The target was a bacterial RidA family protein.

Target sequence: MSPRTITAFAFAALVAACSPQPPAQDTRGYVNPQSPGSSGGPFSGAVLAGNTLYVSGTLGLGSDRQVPATAEAEARNVLDNVKGTLADAGMTMDDLVSVQVFSSDVADYAAFNEVYRTYFEKEFPARAFVGAGPLLFGARFEVLGVAVKR

Starting minibinder sequence: VRSFRLIADPRNLEASAESFRRRVGRDDPEGARLFRAAVRTGSPEAIEAFRRRFPGARVRPLPGGFLEFSFAVD

Co-folded model of the target and the binder:
Amino acid sequence: MSPRTITAFAFAALVAACSPQPPAQDTRGYVNPQSPGSSGGPFSGAVLAGNTLYVSGTLGLGSDRQVPATAEAEARNVLDNVKGTLADAGMTMDDLVSVQVFSSDVADYAAFNEVYRTYFEKEFPARAFVGAGPLLFGARFEVLGVAVKR
Amino acid sequence: VRSFRLIADPRNLEASAESFRRRVGRDDPEGARLFRAAVRTGSPEAIEAFRRRFPGARVRPLPGGFLEFSFAVD
């Protein structure tokens, strides 16, 4: 006995059961994502969850991938990079609510602050400035943050 | 060919447009206009006009009124 129209209803049932559901609950947005096997580091530039953006740790190497000659120039580079990542998510530095700064030498604190304060037009976010051991590539600063859309 | 993924926010069109312009990396006022229209309206017509200029682009709505753009530039 040939099955009657099982292919059409089985296809519809299989399509409904195995078909892409509407993209329910994929609520994450990604800035500059990386996937396994890519040549980039194993992290996205940032991840948006709801209204909250988690900005990856960022270094202040120049476009030549060298550490700048001064702490002030390096602070500008890293904060420009963070600012660029925020802009890639439609946000600004004033959307930051939490900042963490890892520093290879806490003697750079005053130099970092002198530059850092110029990046905000509103109230400063919460912050830690933490002395760490050597950072990758001889960097002075690694900065990460959390931003929330106002 | 360089591929990008950005998140645009119609409530901060200036930051989104600046990010788009920087990633395109060349003077493209028509591309910028089409991007702004797609972000501002979210309309299928504006998104399709953007896709005609950036073939293969995808635009995905996110919670909170954000739009995720995936696109390539040469």

All structures, and all judgments of whether a change strengthened, weakened or preserved binding, were computed rather than measured.

## Variant 1: I7L/S16A

Ile7, on the binder's first strand, packed against target Gly29, Tyr30, Val31, Leu48 and Ala89 and made backbone hydrogen bonds with Asp88 and Gly90. Ser16, on the binder's first helix, grazed target Ala87 and Gly90.

Against the starting design, the first incumbent, I7L/S16A was predicted to bind worse. Leu7 kept the same partners, while Ala16 had no stable contact. Binder Arg22 gained packing on target Gly84, but binder Ala15, Ser19 and Phe66 lost theirs on target Gly90, Ala87 and Asn51, respectively. Either change could have been responsible.

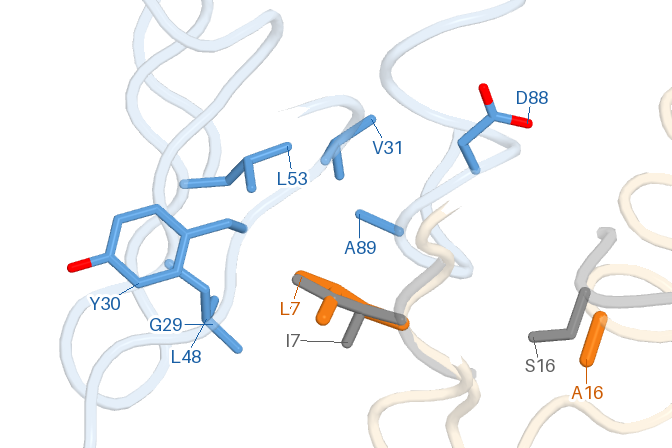
I7L/S16A near target Val31, Leu48 and Ala89, with old side chains in gray, new ones in orange and target residues in blue. Here and below, any dashes link polar atoms that lie close in one sampled model; some don't hold up in repeat predictions, and the text doesn't count them.

## Variant 2: E68R

Glu68, on the binder's third strand, hydrogen-bonded to the backbone of target Tyr30. For the E68R variant, predicted affinity declined sharply. No reliable bound arrangement emerged, so new contacts could not be assigned. The longer, positively charged arginine may have been unable to reproduce that backbone bond.

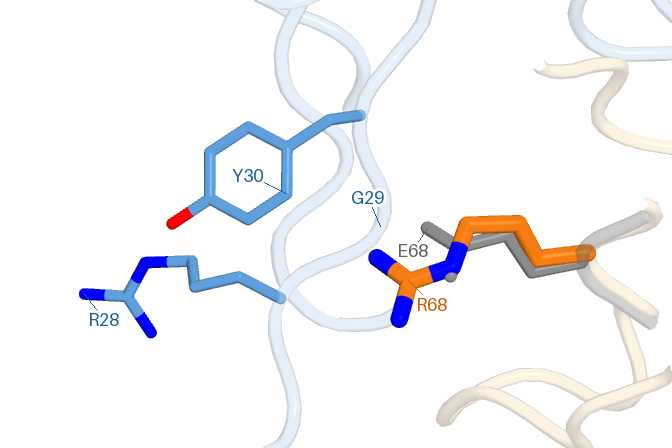
E68R, overlaid on the incumbent's pose, beside target Arg28, Gly29 and Tyr30.

## Variant 3: I7F

This change put an aromatic ring where binder Ile7 nestled among target Val31, Leu48 and Ala89. It was a change that greatly worsened modelled binding, leaving the binder's placement uncertain. Phenylalanine is hydrophobic too, so the likely problem was fitting a broad, rigid ring into that space.

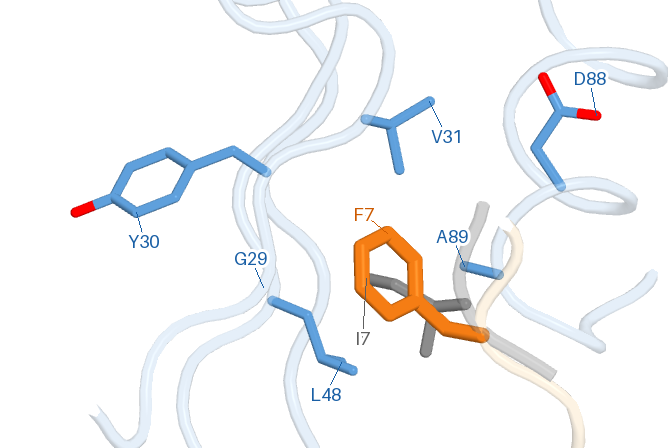
I7F with target Tyr30, Val31, Leu48 and Ala89.

## Variant 4: R60Y

Arg60, on the binder's second strand, hydrogen-bonded to the backbone of target Asp26 and Arg28. For R60Y, predicted binding to the target was far lower, and the complex could not be modelled with confidence. Arginine offers several hydrogen-bond donors on a flexible arm, and tyrosine's single hydroxyl probably could not bridge this target loop in the same way.

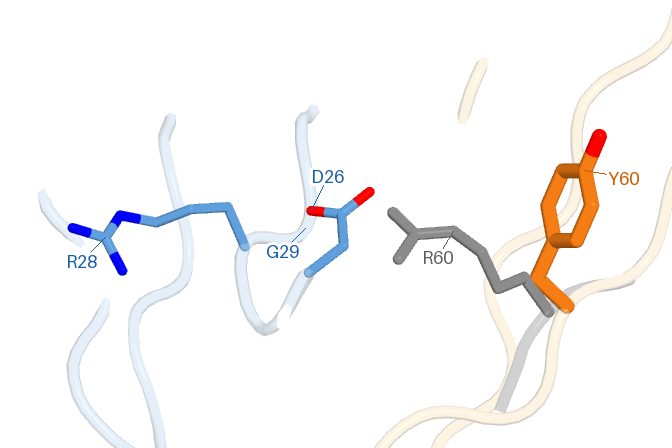
R60Y, overlaid on the incumbent's pose, beside target Asp26, Arg28 and Gly29.

## Variant 5: G64Y/F66L

Gly64, in a binder loop, only brushed target Asn51. Phe66, on the binder's third strand, rested against target Leu48, Asn51, Met91 and Lys149.

Compared with the incumbent, G64Y/F66L was computed to bind worse. Tyr64 packed against target Gly50 and Asn51, but Leu66 kept just a faint contact with target Leu48. Binder Ile7 also lost its packing on target Tyr30, as did binder Ala15 on target Gly90. Losing the broad ring at 66 may have outweighed the added loop contact, though neither change was tested alone.

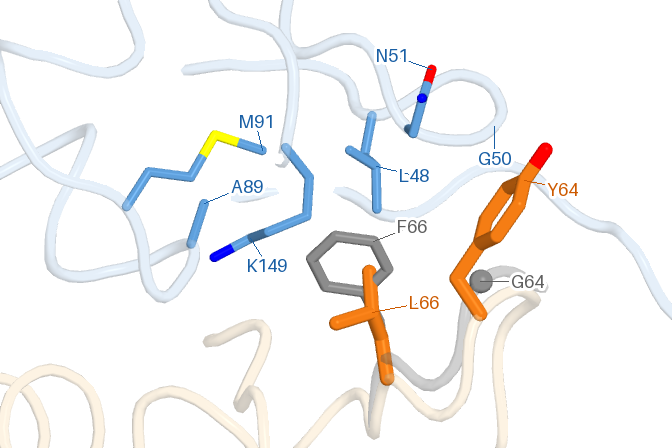
G64Y/F66L with target Leu48, Gly50, Asn51, Met91 and Lys149.

## Variant 6: I7V

Valine shortened binder Ile7 by one carbon where it met target Gly29, Tyr30, Val31, Leu48 and Ala89. For the I7V variant, predicted affinity held about steady, and the incumbent stayed. Val7 kept the backbone bonds but packed only against target Gly29 and Ala89. A smaller nonpolar side chain, branched near the backbone like isoleucine, apparently sufficed.

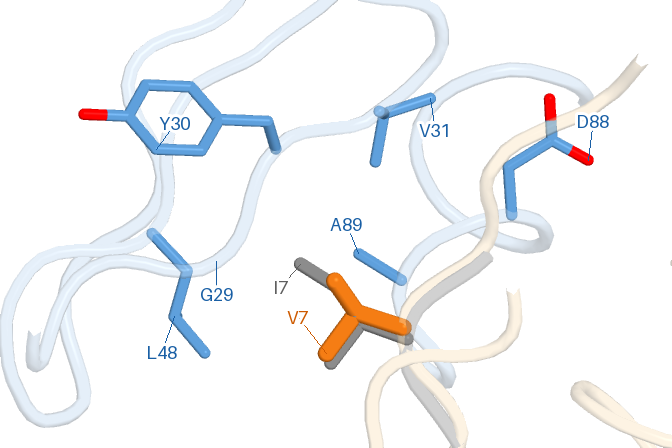
I7V with target Gly29, Val31, Leu48 and Ala89.

## Variant 7: I7K

Lysine brought a positive charge to binder position 7, where isoleucine lay against target Val31, Leu48 and Ala89. The computed consequence of I7K was much worse binding, with no dependable placement on the target. Moving a charge out of water and into nonpolar surroundings is costly, which plausibly explained the loss.

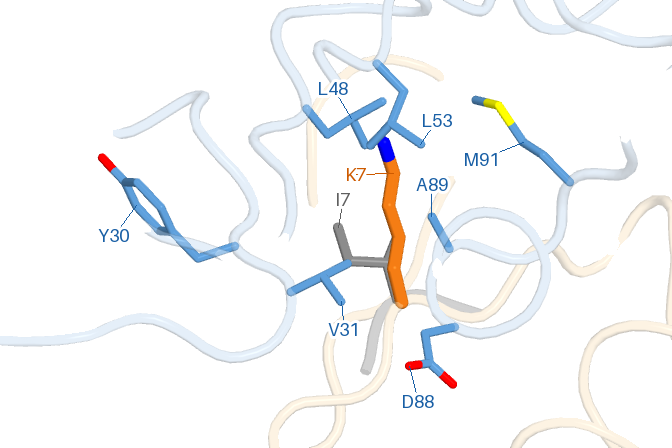
I7K, overlaid on the incumbent's pose, among target Val31, Leu48, Leu53 and Met91.

## Variant 8: G64N

This change gave a polar side chain to binder Gly64, which scarcely reached target Asn51. For G64N, predicted binding to the target was higher, and the variant became the incumbent. Asn64 packed against target Asn51 with no contacts lost elsewhere. A small amide probably suited this polar target loop, adding contact without disturbing its neighbours.

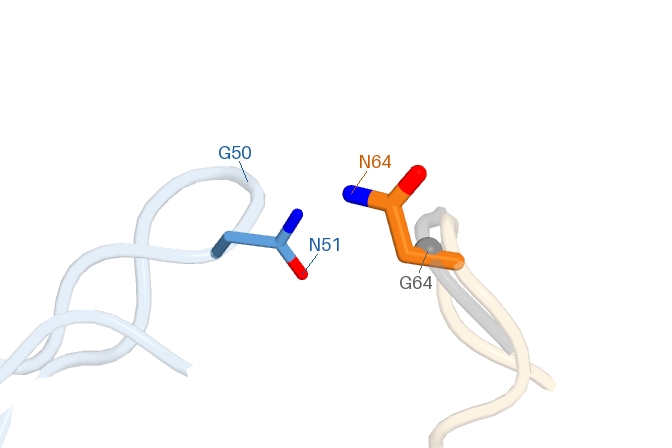
G64N beside target Gly50 and Asn51.

## Variant 9: L62K

Leu62, on the binder's second strand, lay against target Gly29. Relative to the new incumbent, L62K was predicted to bind worse. Lys62 packed against target Arg28 and Gly29, formed a salt bridge with Asp26, and hydrogen-bonded to the backbone of Asp26 and Arg28. However, binder Arg60 lost its bonds to those same residues. The lysine seemingly displaced a neighbour that did the job better.

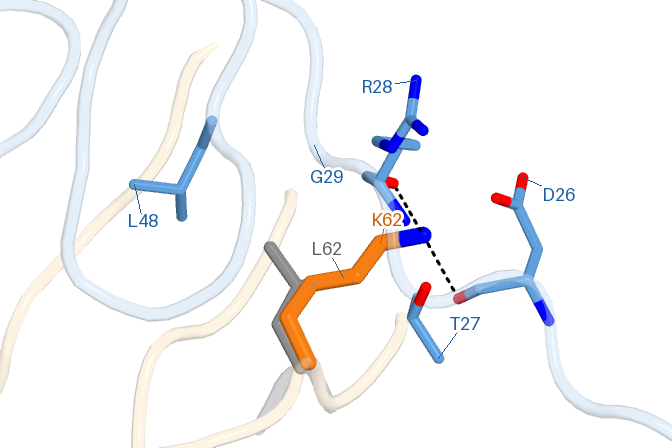
L62K with target Asp26, Thr27, Arg28 and Gly29.

## Variant 10: F4I

Phe4, on the binder's first strand, made only glancing contact with target Asn32. For the F4I variant, modelled affinity was essentially unchanged, and the incumbent remained. Ile4 had no lasting target contact. Binder Arg23 gained a hydrogen bond to target Asn32 and packing on Asp88, while binder Arg5 lost its backbone pairing with target Asn32. These shifts may have cancelled out.

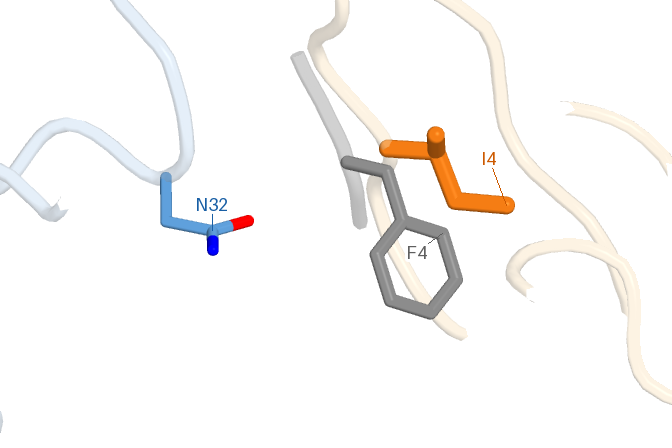
F4I near target Asn32.

## Variant 11: A15V

Ala15, on the binder's first helix, sat against target Gly90. It was valine's turn here, and predicted binding improved greatly, so A15V joined G64N in the incumbent. Val15 reached target Ala87 as well as Gly90. Those small residues leave room for a partner, and valine's extra methyl groups likely filled space that alanine had left open.

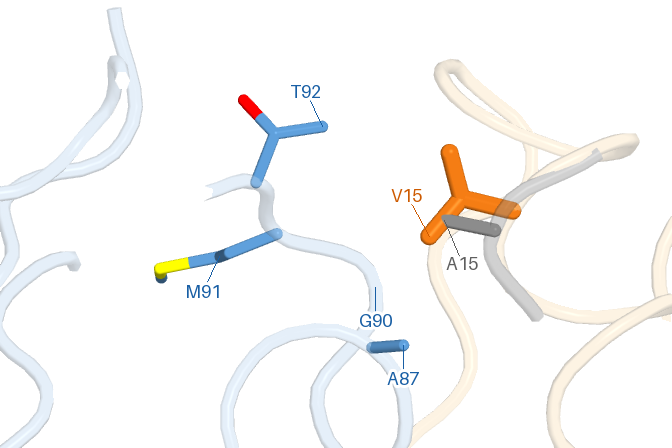
A15V with target Ala87, Gly90, Met91 and Thr92.

## Variant 12: S16A

This change removed the hydroxyl from binder Ser16, which now only skimmed target Gly90. Against the incumbent, S16A was predicted to bind far worse. Ala16 made no stable target contact, but losing so faint a touch did not explain so large a drop. The result suggested that S16A could have contributed to the loss in variant 1.

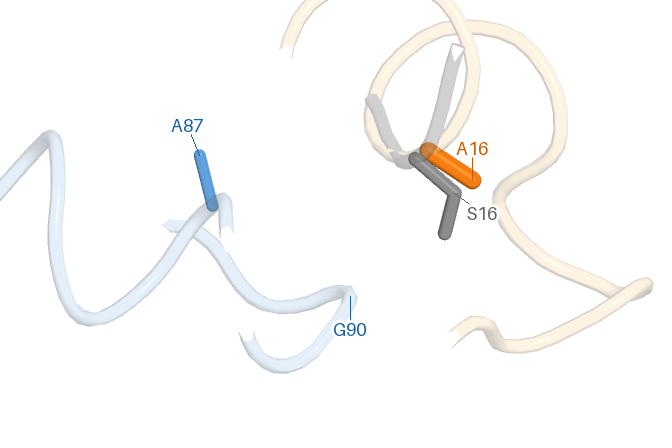
S16A near target Ala87 and Gly90.

## Variant 13: I7T

Binder Ile7 still packed against target Gly29, Tyr30, Val31, Leu48 and Ala89. For the I7T variant, computed affinity fell steeply. Thr7 kept the backbone bonds but packed only against target Ala89, and binder Arg11 no longer sat close to the like charge of target Lys149. Threonine resembles the tolerated valine with a hydroxyl replacing one methyl, so polarity was a likelier cause than size.

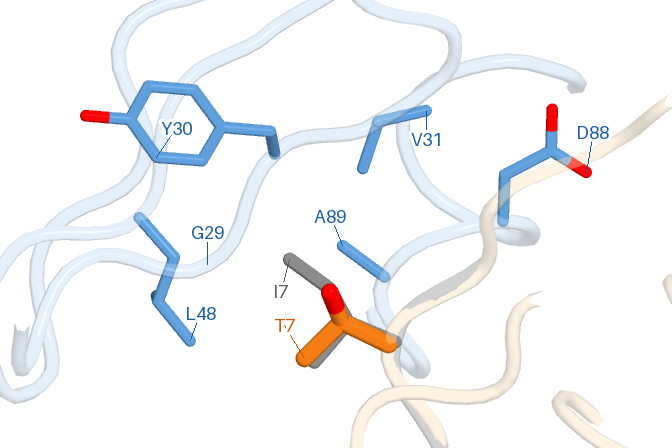
I7T with target Val31, Leu48, Asp88 and Ala89.

## Variant 14: F4I/E68Q

Binder Phe4 lightly touched target Asn32, and binder Glu68 bonded to the backbone of target Tyr30. For F4I/E68Q, predicted binding was higher, and both changes entered the incumbent.

Ile4 and Gln68 kept those same contacts, while binder Arg23 again gained a hydrogen bond to target Asn32 and packing on Asp88. F4I alone had been neutral on an earlier incumbent, which pointed toward E68Q without isolating it. Glutamine keeps glutamate's length, drops the charge and can both donate and accept hydrogen bonds, which may have suited a backbone partner.

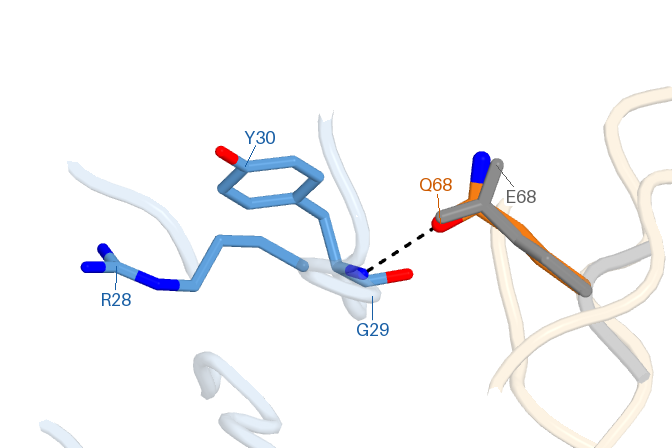
E68Q beside target Arg28, Gly29 and Tyr30.

## Variant 15: I7Y/F66R

Binder Ile7 and Phe66 both leaned on target Leu48, with Phe66 also covering target Met91 and Lys149. It was a pair of changes that left modelled binding far worse, with no trustworthy bound structure. A bulky ring and a charge probably suited this largely nonpolar patch poorly, although their effects could not be separated.

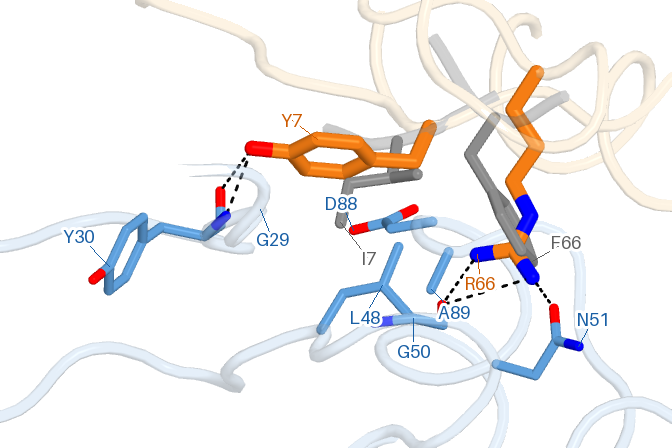
I7Y/F66R with target Tyr30, Leu48, Asn51 and Ala89.

## Variant 16: Q68I

Binder Gln68 hydrogen-bonded to the backbone of target Tyr30. For Q68I, predicted binding to the target was much lower. Ile68 packed against target Gly29, while binder Leu62 shifted from there to target Thr27, and binder Asn64 gained a bond to the backbone of target Gly50. Binder Arg5 lost its packing on target Tyr30 and its backbone pairing with Asn32. Isoleucine's side chain cannot hydrogen-bond, and losing that anchor likely unsettled nearby contacts.

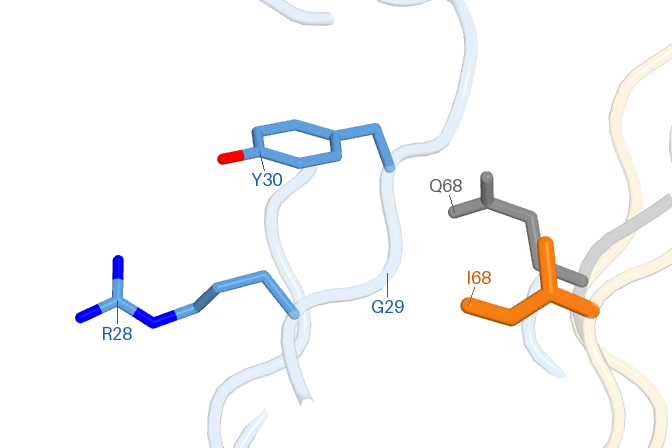
Q68I beside target Arg28, Gly29 and Tyr30.

## Variant 17: R5V/I7T

Arg5, on the binder's first strand, packed against target Tyr30 and Asn32 and bonded to Asn32 through its backbone. Binder Ile7 occupied the patch around target Val31 and Leu48.

Against the incumbent, R5V/I7T was computed to bind far worse. Val5 touched only target Pro33. Thr7 kept its backbone bonds and added a hydrogen bond to the backbone of target Tyr30, but packed only against Ala89. Binder Leu62 moved from target Gly29 to Arg28. I7T alone had already caused a large predicted loss, so the cost of R5V remained unknown.

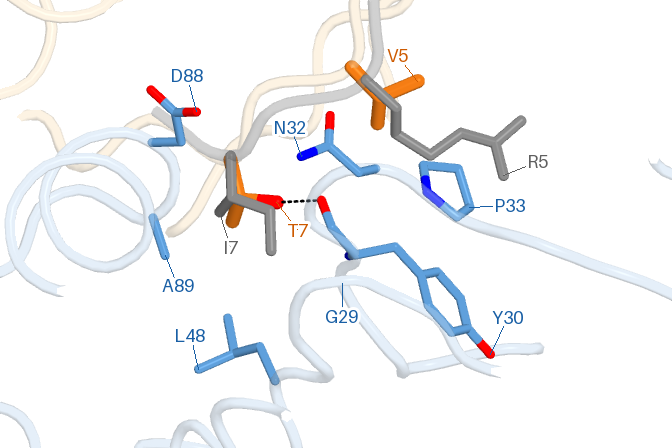
R5V/I7T with target Tyr30, Asn32, Pro33 and Ala89.

## The final design

The best design was variant 14, which carried F4I/A15V/G64N/E68Q. It was predicted to bind far better than the starting design, and its interface was modelled with confidence.

Final sequence: VRSIRLIADPRNLEVSAESFRRRVGRDDPEGARLFRAAVRTGSPEAIEAFRRRFPGARVRPLPNGFLQFSFAVD

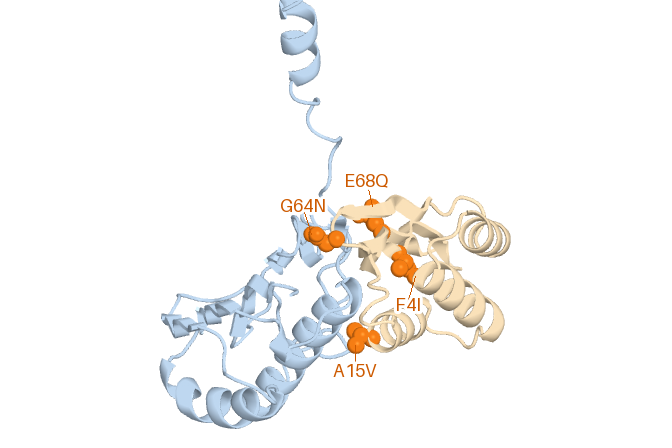
The final complex, with the target in pale blue, the binder in pale orange and side chains that differ from the start as orange spheres.

## What the predictions favored

At the target's nonpolar patch around Val31, Leu48 and Ala89, the predictions favored a compact, branched hydrophobic residue at binder position 7, either isoleucine or valine. Binder Phe66 covered the adjoining surface, though it was replaced only alongside other changes. Valine was preferred to alanine at binder position 15, facing target Ala87 and Gly90, and asparagine to glycine at 64, facing target Asn51.

Along the target's backbone, they favored side chains able to hydrogen-bond: binder Arg60 for target Asp26 and Arg28, and glutamine or glutamate at binder position 68 for target Tyr30. The final model also had salt bridges from binder Arg22 and Arg23 to target Asp88 and from binder Asp9 to target Lys149, none of them tested directly.

In the binder, the predictions argued against aromatic, polar or charged residues at 7, tyrosine at 60, a competing lysine at 62, and arginine or isoleucine at 68. They also favored keeping Ser16 over alanine, even though it hardly met the target.